The target was an HTH araC/xylS-type domain-containing protein from Streptomycetaceae.

Target sequence: MQYAFRRHLNTSPLTYLRTVRLDLARRQLLAAAAASTTITEVAARWGFTASHFAALYRRSYGHPPTLDLHTQP

Starting binder: MNEMEKEIVEYFRKNRGEIEKLFALPPSPEKKAKVHEMIKMLIIGEAEVPPGEPRKKLLFQKLQEYLAMLFQAPPEKHPGLLAGFYAVLEELAQ

The two are predicted to dock like this:
Amino acid sequence: MQYAFRRHLNTSPLTYLRTVRLDLARRQLLAAAAASTTITEVAARWGFTASHFAALYRRSYGHPPTLDLHTQP
Amino acid sequence: MNEMEKEIVEYFRKNRGEIEKLFALPPSPEKKAKVHEMIKMLIIGEAEVPPGEPRKKLLFQKLQEYLAMLFQAPPEKHPGLLAGFYAVLEELAQ
Repeated sequence: MQYAFRRHLNTSPLTYLRTVRLDLARRQLLAAAAASTTITEVAARWGFTASHFAALYRRSYGHPPTLDLHTQP
Repeated sequence: MNEMEKEIVEYFRKNRGEIEKLFALPPSPEKKAKVHEMIKMLIIGEAEVPPGEPRKKLLFQKLQEYLAMLFQAPPEKHPGLLAGFYAVLEELAQ
């Protein structure tokens, strides 16, 4: 019973909020020109330290955040 | 309040009945998406709070926590969590 409920909701309330913040950060990186921002600035905007952001991002998306920061459109 | 704070407060005030109905629905992808969008609105609002206003940042964080708890809580917890959410919303609106 609880596995089906947990799978649908994904995780605890605080962990869920962290995934939403991480998604916002990823969307900003994908939209940004590299000269307009840094990984540290994006992390800070959404409530992460730079060190925790990079580790969490890699676990969640399978690559470091630097790969998603566009250099040119 | 800045314009984004006013828009957020008015959204939740105007739609209180619909929001209460939303949380009463069984789990679905549509419910998850709507809750996700409301939480995103509050996170963006928090990010736009000017430096030197830590109380407003805290209030936005509490609003987000209430919605996340509401999404996962059983129905018997909803009236208390909704009351808490709207109490914090009114503090933000001051």

All structures and binding effects described here, however plausible, were computed and not measured.

## Step 1: L25A+M69S

L25A+M69S on the binder raised predicted binding over the starting design and became the baseline. The binder's loop position 25 made no steady contact as either Leu or Ala. In its third helix, Met69 had packed on the target's Pro13, which the smaller Ser only grazed. Meanwhile, binder Ile44 and Ala47 gained packing on target Leu24 and Trp46, respectively. The binder may have settled differently, but neither mutation could be credited alone.

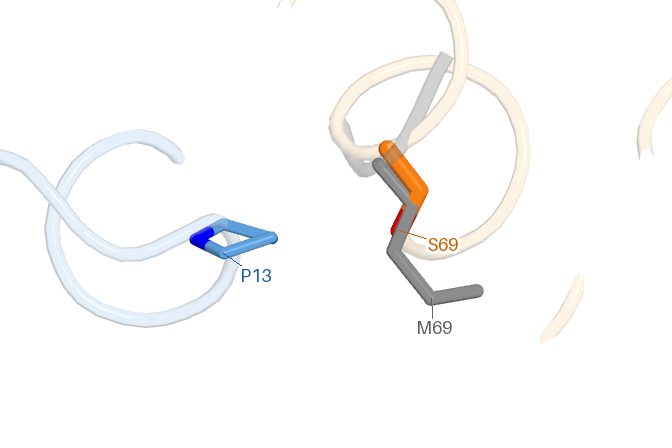
M69S beside target Pro13, with the old side chain in gray, the new in orange and target residues in blue. In every panel, a dashed line is a polar contact in that particular model; only those that persist from model to model count as bonds in the text.

## Step 2: K32L+I43D

The K32L+I43D variant was predicted to reduce affinity sharply and was dropped. No reliable complex emerged. In the binder's second helix, Lys32 had lacked a steady partner, whereas Ile43 had nestled among the target's Val20, Arg21, Leu24 and Trp46. Burying a carboxylate in that largely nonpolar patch was the likelier cause, since charged groups shed their water at a high cost.

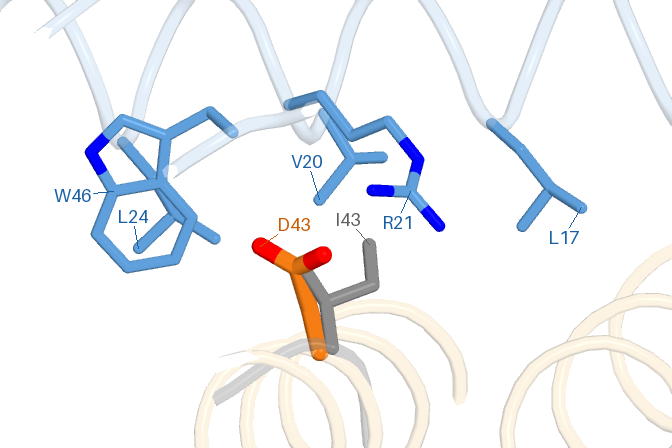
I43D laid onto the earlier pose, with target Leu17, Val20, Arg21, Leu24 and Trp46.

## Step 3: K40I+I43M

With K40I+I43M, predicted association was strongly disfavored, and the baseline stood. Binder Lys40 had packed on target Leu24, close to the like charge of Arg27. Ile removed that repulsion but only brushed Val20 and Leu24. Binder Met43 reached target Leu17 but gave up Trp46, and neighboring Ile44 lost its hold on Leu24 and Trp46. Hydrophobicity alone was apparently insufficient without the shape to cover this patch.

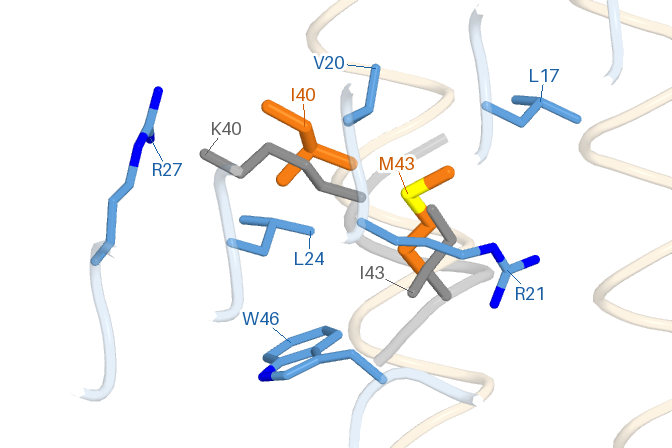
K40I+I43M with target Leu17, Val20, Arg21, Leu24, Arg27 and Trp46.

## Step 4: I39A

With I39A, the binder was predicted to bind more tightly, and this became the baseline. Binder Ile39 had packed on target Tyr16 and Val20; Ala kept only Val20. Binder His36 exchanged its side-chain hydrogen bond to Tyr16 for one from its backbone and gained another to target Asp23, while binder Lys40 picked up Val20. Removing bulk plausibly let the second helix seat better.

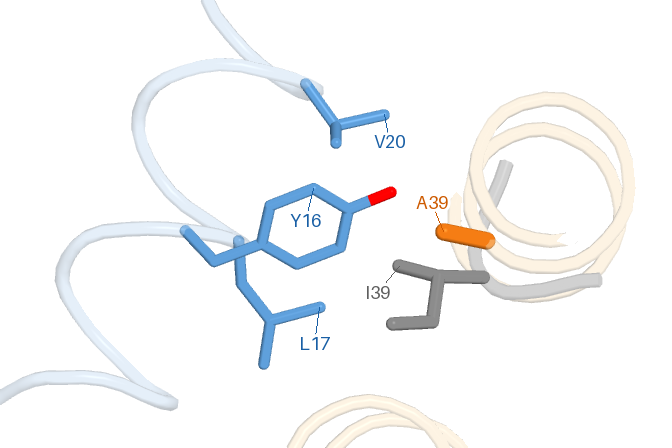
I39A with target Tyr16, Leu17 and Val20.

## Step 5: V35I+E46K

V35I+E46K sent predicted binding far below the baseline and was discarded. Binder position 35 skimmed target Tyr16 as either Val or Ile. Binder Glu46, however, had formed a salt bridge with target Arg21, and Lys found no lasting partner. The new His36 hydrogen bonds and Lys40 packing from step 4 also vanished. Charge reversal beside an arginine was the more evident liability.

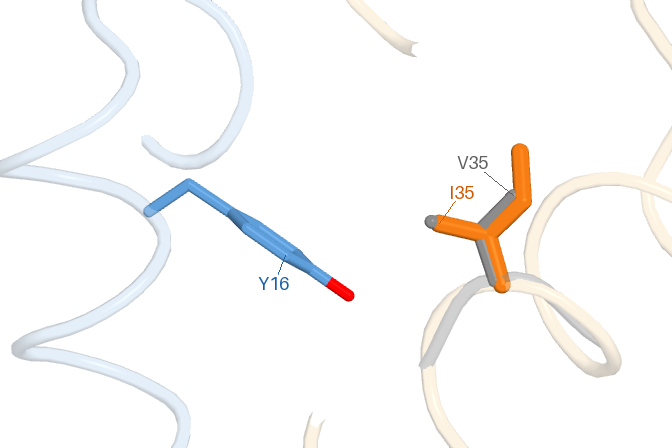
V35I beside target Tyr16, with the old binder laid onto the new pose.

## Step 6: H36F

H36F was strongly affinity-reducing in the prediction and was not kept. Phe packed on target Val20 and Asp23, but the hydrogen bonds that binder His36 had made to Tyr16 and Asp23 were gone. A phenyl ring cannot replace imidazole as a donor to a carboxylate, so this single mutation suggested that the site needed polarity as well as packing.

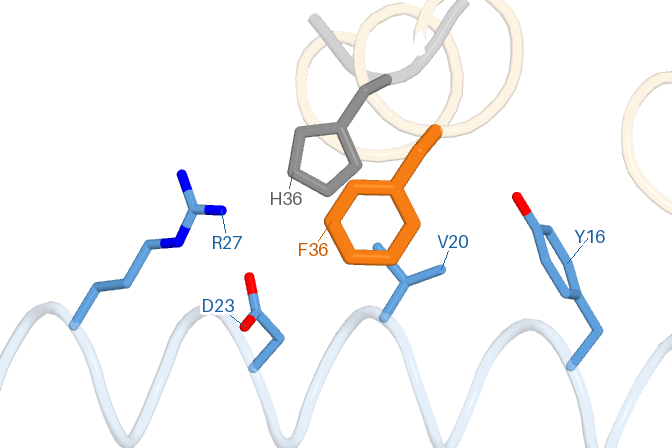
H36F with target Tyr16, Val20, Asp23 and Arg27.

## Step 7: I43V+I44A

For the binder carrying I43V+I44A, computed association was much less favorable, so the baseline remained. Binder Val43 retained target Val20, Leu24 and Trp46 but lost Arg21. Ala44 scarcely reached Leu24 and Trp46, on which Ile44 had rested. Shortening both side chains probably left this hydrophobic surface underfilled.

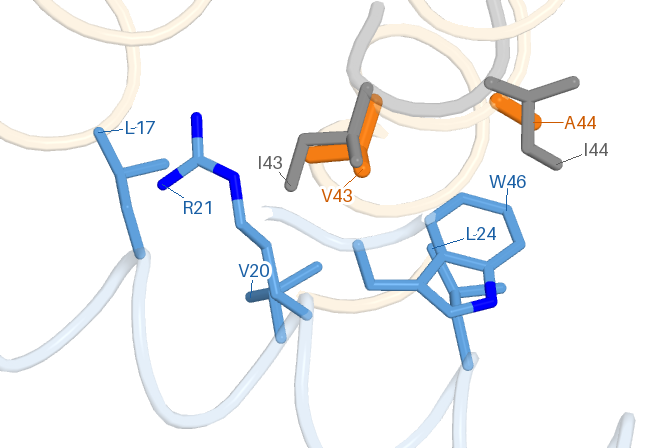
I43V+I44A with target Leu17, Val20, Arg21, Leu24 and Trp46.

## Step 8: I43A+Q64E

With I43A+Q64E, the modelled binder held the target far less tightly and was set aside. Binder Ala43 kept only glancing contact with the patch Ile had filled. In the third helix, Glu64 preserved Gln64's packing on target Leu17 and turned its hydrogen bond with Arg21 into a salt bridge. Binder Lys40 also paired with target Asp23, and Ala39 gained Tyr16. These additions apparently could not repay the lost packing, although Glu64 was never tested alone.

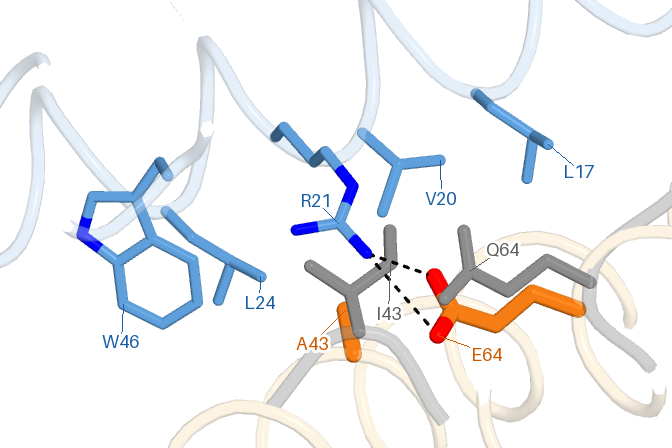
I43A+Q64E with target Leu17, Val20, Arg21, Leu24 and Trp46.

## Step 9: P27E

P27E left predicted binding about level and was not adopted. Neither Pro nor Glu at this binder loop position touched the target steadily, consistent with a site outside the interface.

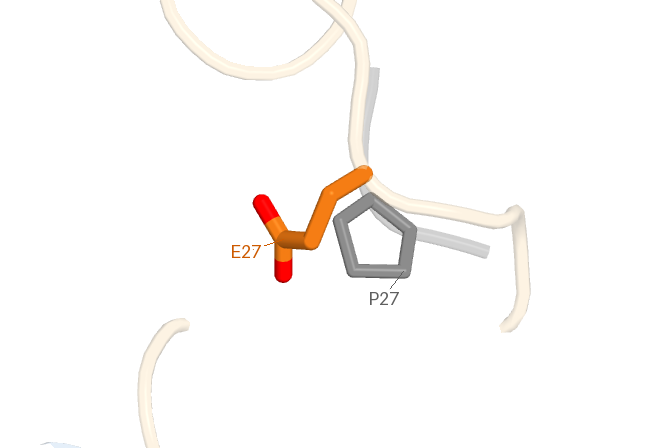
P27E, with the old binder laid onto the new pose and no target residue near enough to draw.

## Step 10: H36R+A47W

The H36R+A47W variant was computed to be severely affinity-reducing and was rejected. It had no dependable pose. Binder His36 had hydrogen-bonded to target Tyr16 and Asp23, while Ala47 had lightly touched Arg45 and Trp46. Arg can pair with a carboxylate but is much longer than His, and Trp far outsizes Ala, so either could have disrupted the fit.

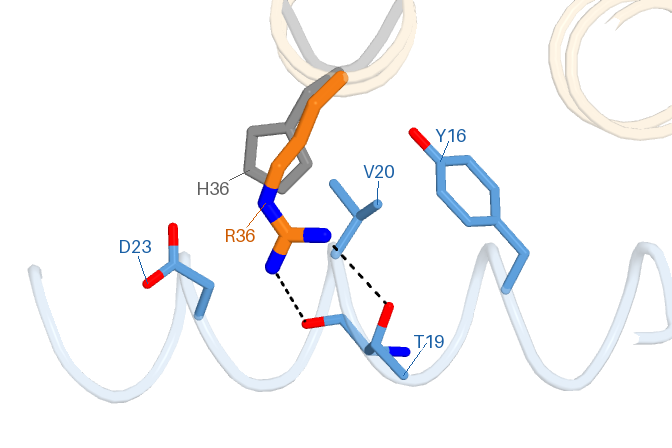
H36R with target Tyr16, Thr19, Val20 and Asp23.

## Step 11: A68E+S69G

With A68E+S69G, predicted association fell well short of the baseline, which was retained. The binder found no convincing placement. Its Ala68 had packed on target Pro13 and Leu17, with Ser69 at the fringe of Pro13. Glu may have forced bulk and charge into a snug nonpolar site, and Gly may have loosened the helix.

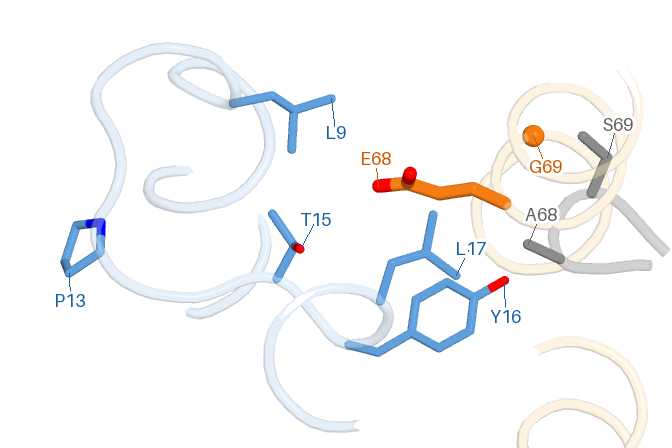
A68E+S69G with target Leu9, Pro13, Thr15, Tyr16 and Leu17.

## Step 12: Q64Y+A68L

With Q64Y+A68L, the binder was expected to bind much more weakly, and both mutations were abandoned. The complex was again uncertain. Binder Gln64 and Ala68 had both lain against target Leu17, with Gln64 also hydrogen-bonding to Arg21. Enlarging two residues a helical turn apart probably crowded this surface, even without adding charge.

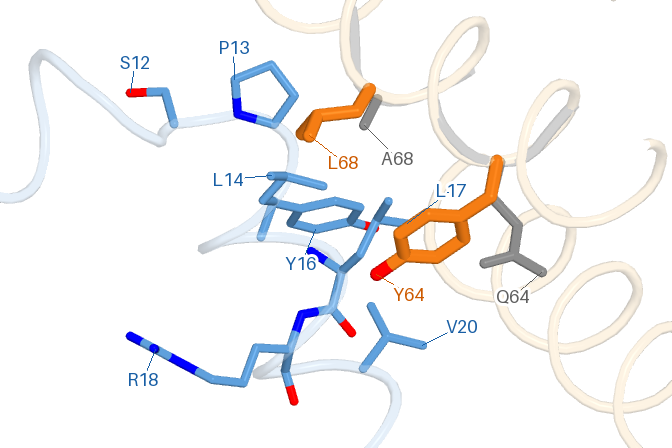
Q64Y+A68L laid onto the earlier pose, with target Ser12, Pro13, Leu14, Tyr16, Leu17, Arg18 and Val20.

## Step 13: I43L+A68Q

I43L+A68Q lowered predicted binding steeply, leaving the baseline unchanged. No trustworthy pose was available to explain why. Leu preserved the volume of binder Ile43 but moved its branch point, while Gln again enlarged binder position 68, opposite target Pro13 and Leu17. Crowding there fitted steps 11 and 12, so Leu43 was not necessarily at fault.

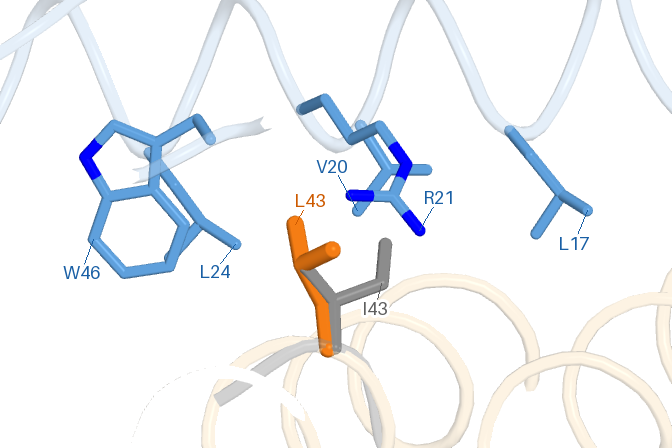
I43L laid onto the earlier pose, with target Leu17, Val20, Arg21, Leu24 and Trp46.

## Step 14: K40M+E65F

The K40M+E65F variant was predicted to enhance affinity and became the baseline. Binder Met40 kept Lys40's packing on target Val20 and Leu24, and packed on Arg27 where like charges had faced each other. Unbranched Met may have preserved a reach that Ile lacked in step 3. Binder Glu65 had hardly touched target Leu14 and Leu17, whereas Phe packed on Pro13 and Leu14. Both mutations plausibly helped, but their shares were unresolved.

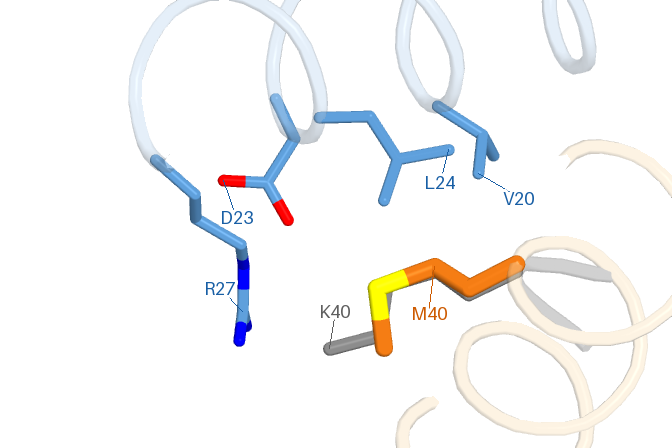
K40M with target Val20, Asp23, Leu24 and Arg27.

## Step 15: V35I+Q64V

For the binder carrying V35I+Q64V, modelled association was heavily disfavored, and the pair was dropped. Binder Val35 by now packed on target Tyr16, which Ile only skimmed. Val64 kept target Leu17 but could not hydrogen-bond to Arg21, and binder Gln72 lost its hydrogen bond to the backbone of target Ser12. The lost polar contacts may have mattered, although V35I had also featured in the decline of step 5.

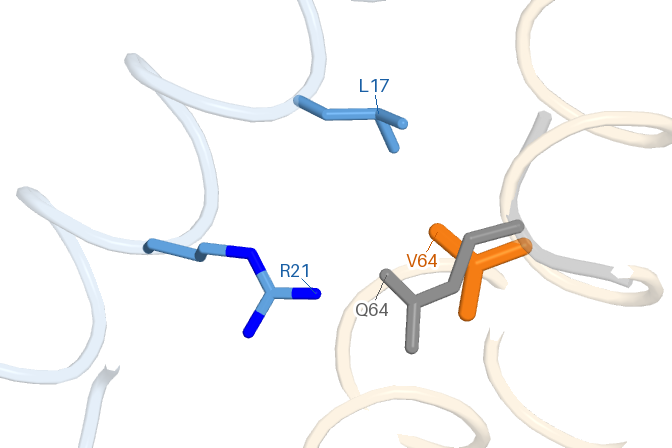
Q64V with target Leu17 and Arg21.

## Step 16: K32D+A39I

With K32D+A39I, the binder was predicted to bind less tightly, and the baseline held. Binder Asp32 formed a salt bridge with target Arg7, where Lys had been unengaged, and Gln72 gained a hydrogen bond to the backbone of target Thr11. The restored Ile39 touched target Tyr16 and Leu17 as well as Val20. However, binder Val35 lost its packing on Tyr16, His36 its backbone bond to Tyr16, and Met40 its packing on Val20. As in step 4, bulk at position 39 seemed to come at its neighbors' expense.

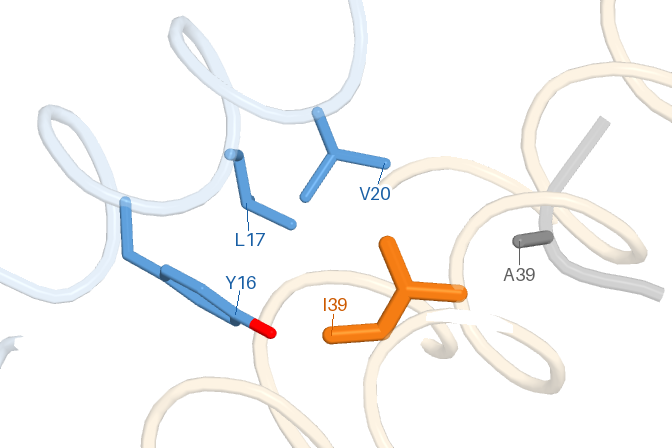
A39I with target Tyr16, Leu17 and Val20.

## What the predictions favored

The best design came from step 14 and carried L25A+I39A+K40M+E65F+M69S. Its interface was confidently modelled, and its predicted binding far exceeded that of the start.

Final binder: MNEMEKEIVEYFRKNRGEIEKLFAAPPSPEKKAKVHEMAMMLIIGEAEVPPGEPRKKLLFQKLQFYLASLFQAPPEKHPGLLAGFYAVLEELAQ

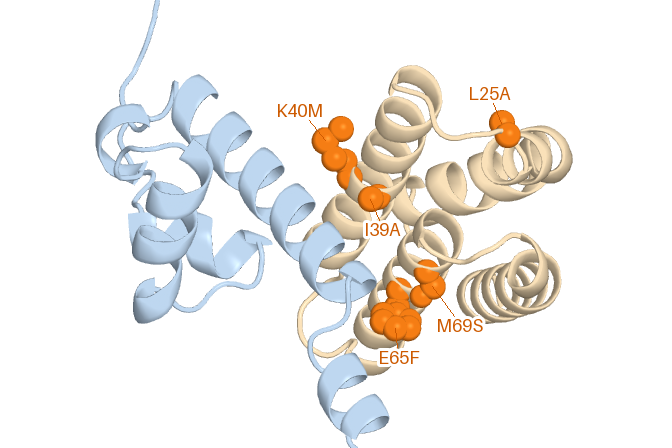
The final complex, with the target in pale blue, the binder in pale orange and side chains differing from the start as orange spheres.

The predictions favored close nonpolar packing from two binder helices. In the second helix, Ile43 and Ile44 covered the target patch around Leu24 and Trp46, with Ala47 at its edge and neutral, flexible Met40 spanning Val20 to Arg27. In the third, Phe65 and Ala68 met the surface formed by target Pro13, Leu14 and Leu17. Binder Val35 and Phe71 rested on target Tyr16.

The favored polar partners were binder His36 for target Tyr16 and Asp23, Glu46 and Gln64 for Arg21, Glu48 for Arg45, and Gln72 for the Ser12 backbone. Small side chains were preferred at binder positions 39 and 68.

The predictions argued against replacing binder His36 with a nonpolar ring or enlarging Ala39. Less directly, because the mutations came in pairs, they disfavored enlarging Ala68, shrinking or charging Ile43, and removing the partners of target Arg21. Added salt bridges did not rescue variants that had lost their close fit.